Designing a nanobody against a lactose-specific EIIA component

The target is the PTS system lactose-specific EIIA component from Sporomusaceae: MGNVDQIVFSMVADAGDAQALMMQALEWARMGNYKHANTLMARAEEKMLKAHRVQTGLFKKEAEGMEGQCTVLLAHALDQVMNAMLTQKLIQEIIYLYKR

The starting nanobody, numbered sequentially like the target, is: QVQLVESGGSLVQPGGSLRLSCAASGRTDNIALQGWFRQAPGKEREFVAAINLRRGTINYADSAKGRFTLSRDNTKNTVYLQMNSLKPDDTAVYYCAANEATRTGGIWILYVYWGQGTQVTVSS

Folding the sequences together gives this model.
Amino acid sequence: MGNVDQIVFSMVADAGDAQALMMQALEWARMGNYKHANTLMARAEEKMLKAHRVQTGLFKKEAEGMEGQCTVLLAHALDQVMNAMLTQKLIQEIIYLYKR
Amino acid sequence: QVQLVESGGSLVQPGGSLRLSCAASGRTDNIALQGWFRQAPGKEREFVAAINLRRGTINYADSAKGRFTLSRDNTKNTVYLQMNSLKPDDTAVYYCAANEATRTGGIWILYVYWGQGTQVTVSS
């Protein structure tokens, strides 16, 4: 795989895409179109799974003793992925509330 | 806040070459990484190449190594992607991207700005 910078770029891009899709889903749910909102949430989940697989791979390498590649930029990219994961849970609950 | 404009996408025959450019404008002081992604029809967007603007290091995806060369003109905030030995598998919309790192409210925020994309088609 590539350099840490490539990993950072890709993770932040995928997490950003997921967040944009989830915000769009919320807008559609507010307007009552839950089918389209759920479609967008599924697409966002696909993006989050990509970012998570990269994150999991980094943790596996660290457990195997291949540390020393953590940079400030990488640490913040991981934070962005975790923030998107929390956003996913919250937006799903908000969409559920609109459907009640 | 950051605007990215790509140019240079075209139709080319297999084995040919193209040079893509990406001009960044606006508030560019906090851009940490600038580079290229591509997306072929029916496929996921994939990383191609990027430069770390503070360290000057350049990284390529495995599919680009040896065929593509990334370079930068600091005076014009422009990144170039020279693509040689093009294959049909290189057919995609190529997107310039910039990864901005800013500090807001005591925390660091990373964000990716995208250009509109430029079509590269490799066919006989």

All structures and binding changes here are computed predictions, not measurements.

The first step, N52S+N99W, brings a large predicted loss. In the starting design, Asn52 in CDR2 hydrogen-bonds to target Asp5, and Asn99 in CDR3 rests against target Phe9. The variant has no reliable pose. Serine may be too short or tryptophan too bulky, and the starting design remains the current lead.

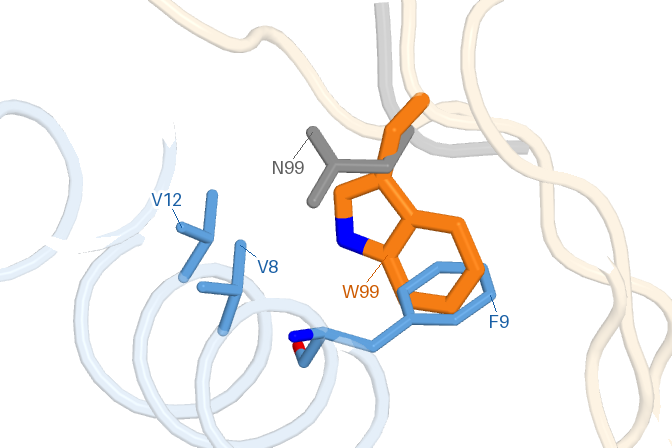
N99W is overlaid on the earlier pose near target Val8, Phe9 and Val12, with the old side chain gray, the new one orange and the target blue. Throughout, dashed lines are the polar contacts of just the one model drawn; the text counts only contacts that most of the models share.

With A101W+V112M, the modelled interaction is essentially unchanged. In CDR3, Trp101 reaches target Val72, Leu73 and His76, where alanine only grazed Leu73. Met112 keeps valine's contacts with target Phe9 and Ala13 but loses Val12, and the binder's Trp108 and Leu110 also shed contacts. These effects may cancel, and neither swap is kept.

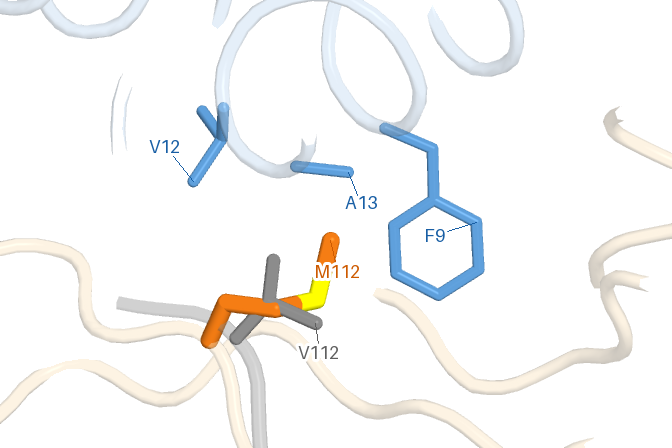
V112M is shown beside target Phe9, Val12 and Ala13.

L33W+Q34I is predicted to destabilize the complex greatly. Leu33 in CDR1 lies against target Asp5, Val8, Phe9 and Leu73, while its neighbor Gln34 only brushes Phe9. No dependable pose emerges, but a tryptophan could plausibly crowd a site that leucine already fills.

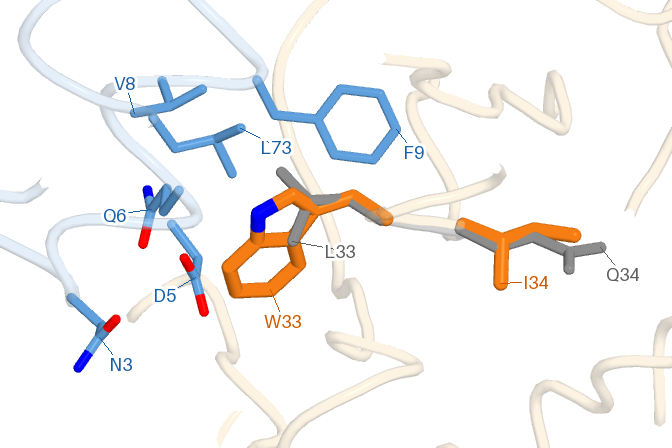
L33W+Q34I is overlaid on the earlier pose near target Asp5, Val8, Phe9 and Leu73.

T57S+L110Y also gives a large predicted loss. Thr57 in CDR2 hardly meets target Asp5, whereas Leu110 in CDR3 nestles among target Val12, Leu73, His76, Ala77 and Gln80. The variant cannot be placed with confidence. Tyrosine is the likelier cause, since its rigid ring may not fit this largely nonpolar patch.

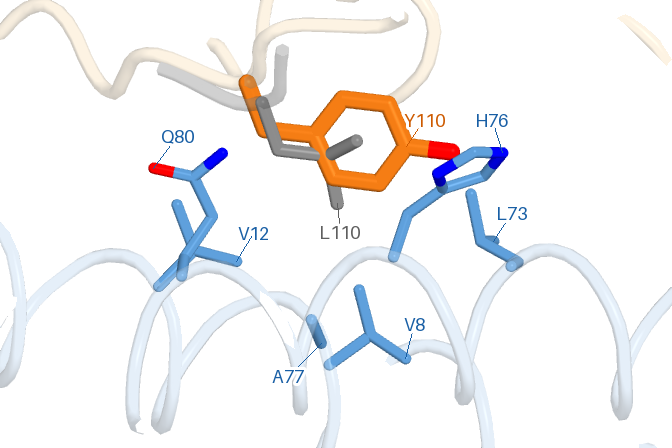
L110Y is shown among target Val12, Leu73, His76, Ala77 and Gln80.

The modelled interaction gets much weaker with A50T+N59Q+A97Y. The binder's Ala50 and Ala97 both touch target Phe9, and its Asn59 hydrogen-bonds to target Asn3. Enlarging both alanines may leave the phenyl ring too little room, though three swaps and an uncertain pose prevent a firm conclusion.

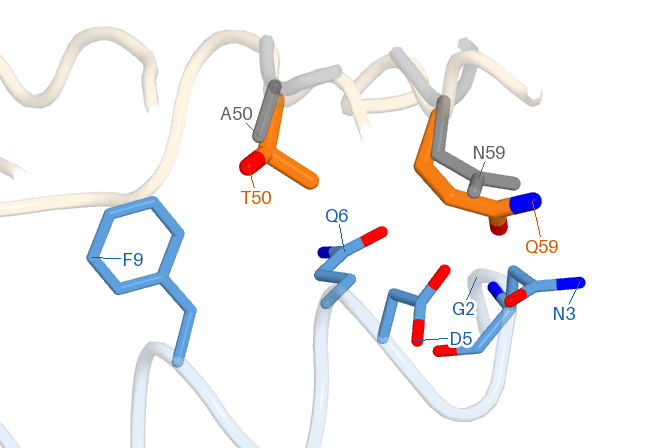
N59Q and A50T are overlaid on the earlier pose near target Asn3, Gln6 and Phe9.

A32M+I109T makes no appreciable predicted difference. Met32 in CDR1 touches target Leu73 more lightly than alanine does, and CDR3 position 109 only skims target Gln80 with either side chain. Both positions seem fairly tolerant, and the current lead stands.

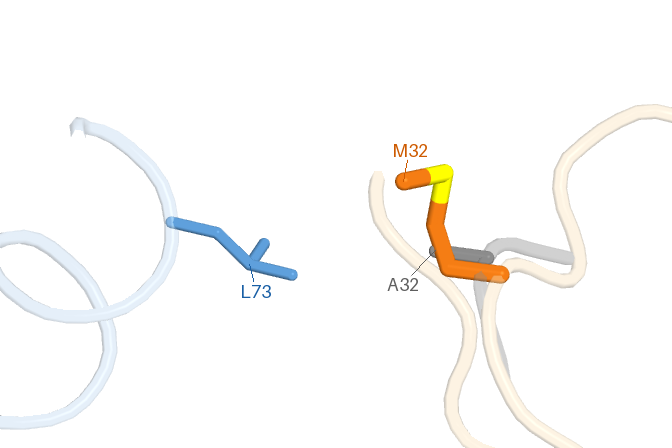
A32M is shown next to target Leu73.

For N52Y+V112I, the predicted loss is large. Tyrosine replaces the small amide bonded to target Asp5, and isoleucine adds a carbon where Val112 meets target Phe9, Val12 and Ala13. Either could strain the fit, and no trustworthy pose is available to tell them apart.

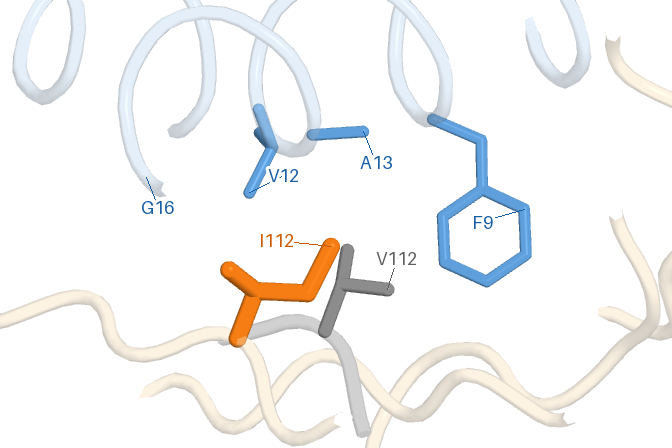
V112I is shown with target Phe9, Val12, Ala13 and Gly16.

Q34W+V112F weakens the modelled interaction. Trp34 remains as marginal to target Phe9 as glutamine is. Phe112 touches the same target residues as valine, but the binder's Leu110 loses target Val12. The ring may disturb its neighbor without finding new surface of its own.

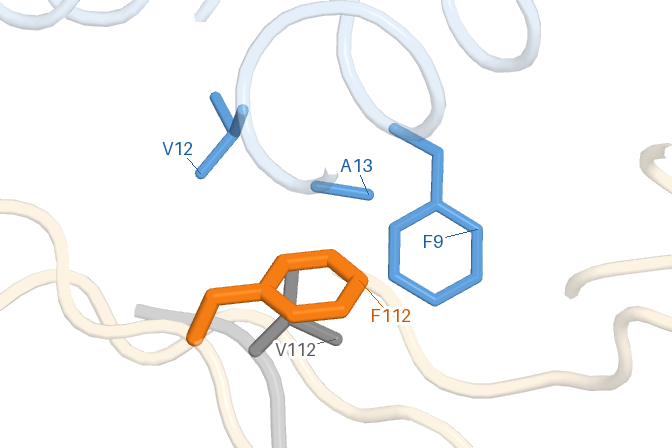
V112F is shown against target Phe9, Val12 and Ala13.

T57D+V112I is predicted to destabilize the complex. Aspartate puts a negative charge where Thr57 grazes target Asp5, which could cause repulsion, although the pose is too uncertain to confirm it. Isoleucine again replaces the well-packed Val112 and may share the responsibility.

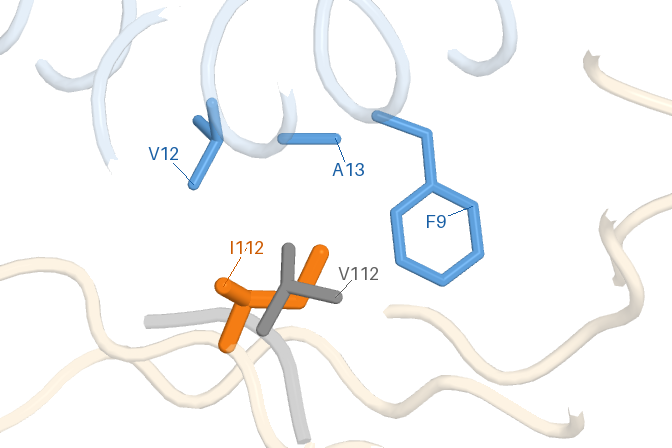
V112I is shown near target Phe9, Val12 and Ala13.

A large predicted loss follows N99Y+Y111N+V112G, all in CDR3. Tyr111 has only a faint contact with target Val12 to lose, but glycine strips away Val112's packing, and tyrosine adds bulk beside target Phe9. The variant has no settled pose, perhaps because it creates both a gap and a clash.

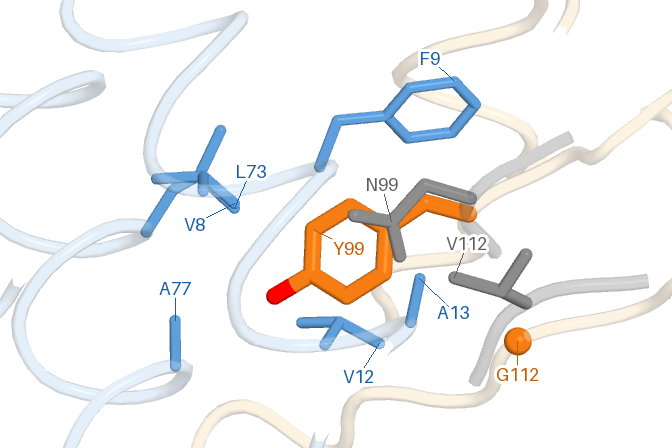
N99Y and V112G are shown near target Val8, Phe9, Val12 and Ala13.

N99Q+A101W yields a predicted gain. Gln99 preserves the contact with target Phe9, while Trp101 covers target Leu73 and His76, which alanine largely leaves open. The binder's Trp108 loses its packing against His76, and framework Glu44 moves its salt bridge from target Lys50 to Arg53. The added aromatic surface probably helps, though Trp101 brought no net benefit alongside Met112. This variant becomes the current lead.

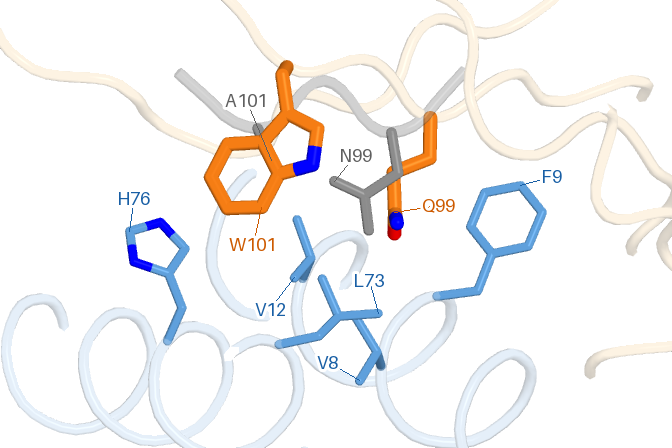
N99Q+A101W is shown with target Phe9, Val12, Leu73 and His76.

With A98L+Q99L+I109Y, the modelled interaction gets stronger. Leu99 touches target Val12 as well as Phe9, placing a nonpolar side chain against two nonpolar partners. Binder positions 98 and 109 stay peripheral, while Leu110 picks up target Ala77 and Glu44 regains target Lys50. Leu99 is the most plausible contributor, though it is not tested alone. All three swaps enter the current lead.

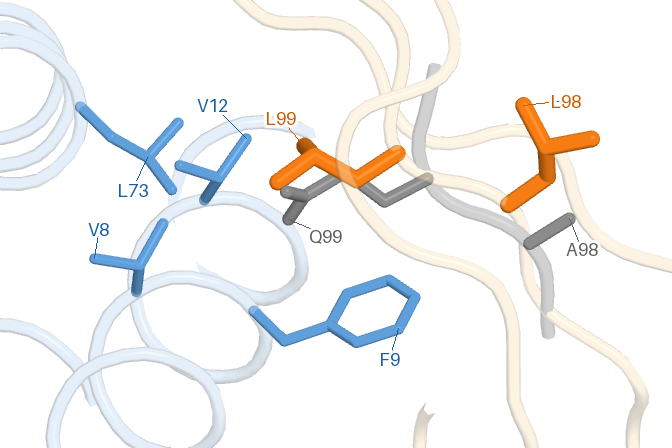
Q99L and A98L are shown beside target Val8, Phe9, Val12 and Leu73.

G35S+Y111F produces a large predicted loss. Ser35 presses on target Phe9, which glycine scarcely touches, but the binder's Ala50 loses Phe9 and its Phe37 loses target Ser10. Position 111 has no consistent target contact in either form. Even a small side chain at 35 may therefore upset the packing around Phe9.

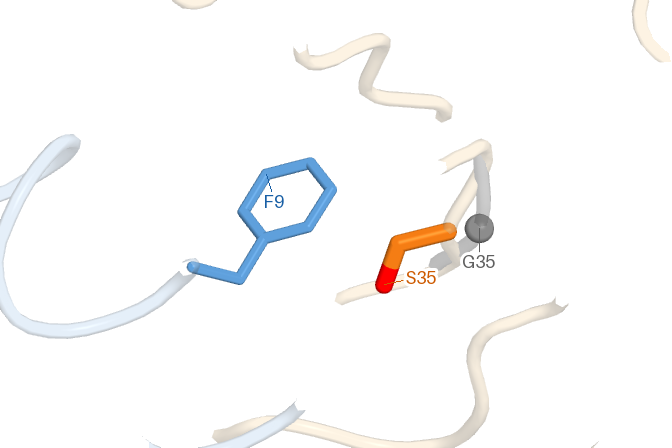
G35S is shown next to target Phe9.

L99Y+Y109H is predicted to destabilize the complex sharply. Tyr99 retains leucine's partners and adds a hydrogen bond to the backbone of target Phe9, while His109 stays marginal. However, the binder's Val112 loses Phe9, and its Leu110 loses target Ala77 and a backbone hydrogen bond to target Gln80. The ring may push CDR3 out of place, consistent with the earlier aromatic swaps at 99.

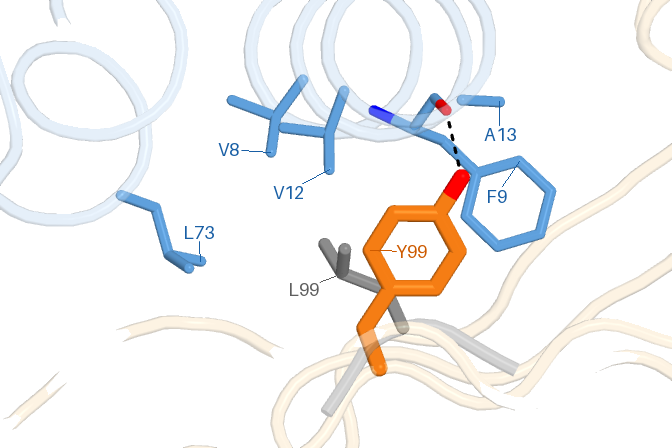
L99Y is shown among target Val8, Phe9, Val12 and Ala13.

The modelled interaction gets far weaker with L33G+A97L. Gly33 gives up leucine's packing against target Asp5 and Phe9. Leu97 still meets Phe9, but the binder's Val112 loses target Phe9 and Ala13. New hydrogen bonds from the binder's Thr57 and Trp114 apparently cannot make up for the lost packing.

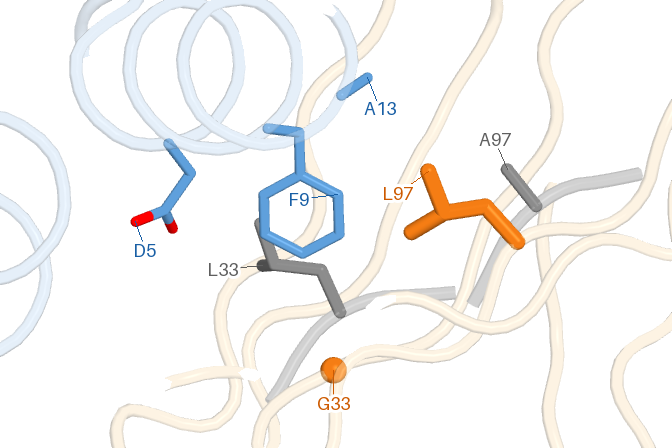
L33G+A97L is shown with target Asp5, Phe9 and Ala13.

Q34M+V112Y leads to a large predicted loss. Gln34 contributes little direct contact, whereas Val112 sits against target Phe9, Val12 and Ala13. The variant's pose is unresolved, but tyrosine may be too large here, as phenylalanine also seemed to be.

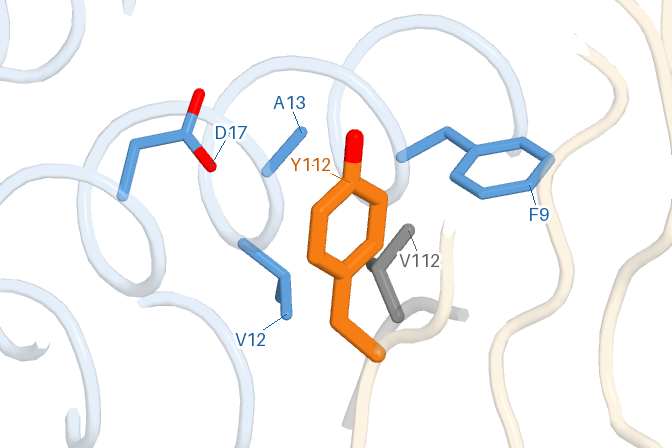
V112Y is shown near target Phe9, Val12, Ala13 and Asp17.

A32V+L53S is predicted to stabilize the complex. Val32 rests firmly on target Leu73, which alanine only grazes in the current lead. CDR2 position 53 makes no lasting target contact before or after, and the binder's Glu44 loses its salt bridge to target Lys50. Compact valine may fill the gap better than methionine did, though an indirect effect of Ser53 is possible. Both swaps are carried forward.

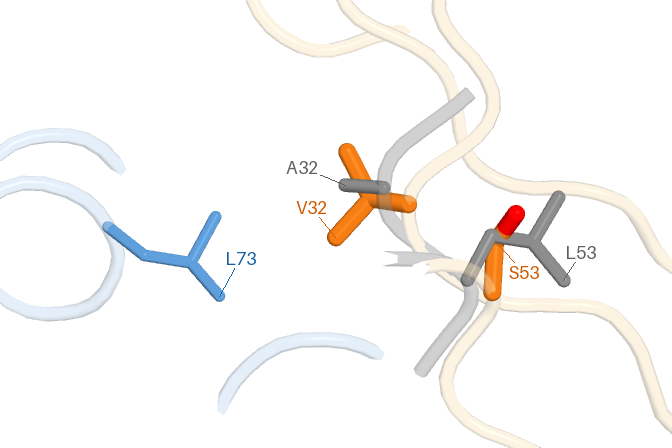
A32V is shown beside target Leu73.

L33Y+L110Q weakens the modelled interaction. Tyr33 adds a hydrogen bond to target Asp5 and a contact with target Val8. Gln110 bonds to target His76 and the Leu73 backbone but loses target Ala77. The extra bonds may not repay the cost of removing water from polar groups where two leucines sat.

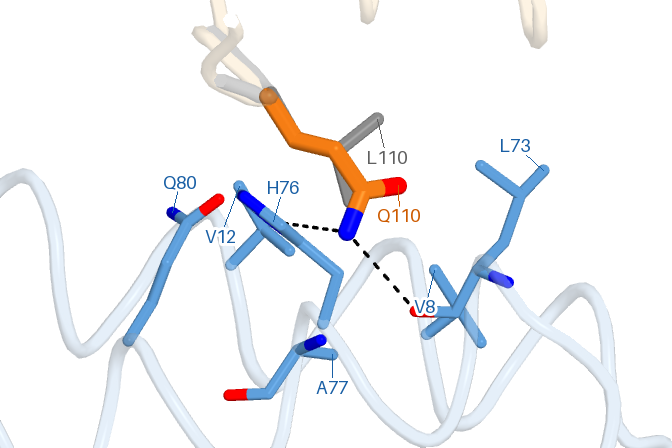
L110Q is shown among target Val12, Leu73, His76, Ala77 and Gln80.

R55D+A97S+L110G gives a predicted loss. Asp55 in CDR2 forfeits arginine's salt bridge to target Asp5, while Ser97 still touches target Phe9. Gly110 keeps the backbone hydrogen bond to target Gln80 but none of leucine's packing, and the binder's Val32 and Trp108 lose contacts too. The charge reversal and the emptied patch could both contribute.

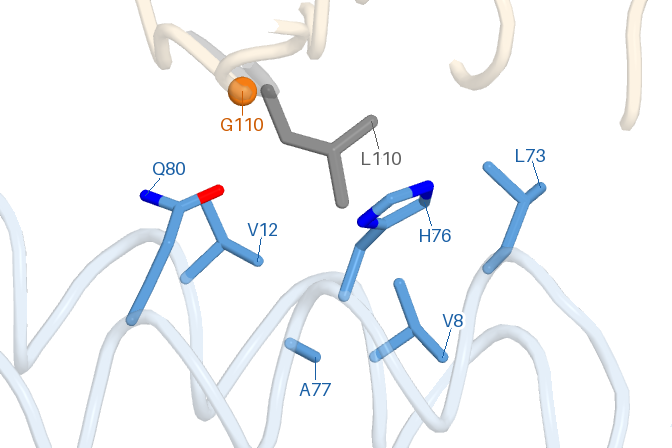
L110G is shown with target Val12, Leu73, His76, Ala77 and Gln80.

The best design overall carries A32V+L53S+A98L+N99L+A101W+I109Y. It shows a large predicted gain over the start, with moderate confidence in its modelled interface. Its sequence is: QVQLVESGGSLVQPGGSLRLSCAASGRTDNIVLQGWFRQAPGKEREFVAAINSRRGTINYADSAKGRFTLSRDNTKNTVYLQMNSLKPDDTAVYYCALLEWTRTGGIWYLYVYWGQGTQVTVSS

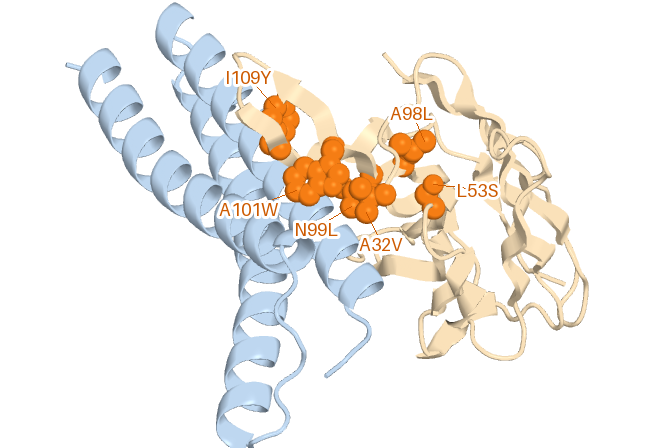
The final complex has the target in pale blue, the binder in pale orange and the changed side chains as orange spheres.

For this target, the predictions favor close nonpolar packing around its Phe9 and Val12. The binder supplies this with Leu33, Leu99 and Val112, framework Phe37 and Phe47, and small residues at 35, 50 and 97. The neighboring target patch around Leu73 and His76 suits compact Val32, broad Trp101 and aliphatic Leu110, whose backbone also bonds to target Gln80. At the edges, the favored design pairs Asn52 and Arg55 with target Asp5, Asn59 with target Asn3, Arg45 with target Asp14 and Asp17, and Glu44 with target Arg53.

The predictions argue against aromatic rings at binder positions 33, 99, 110 and 112, glycine in place of their packing side chains, enlargement at 35, 50 and 97, and acidic residues near target Asp5. Since every step combines swaps, these preferences are inferences, but extra hydrogen bonds repeatedly fail to compensate for disturbed nonpolar packing.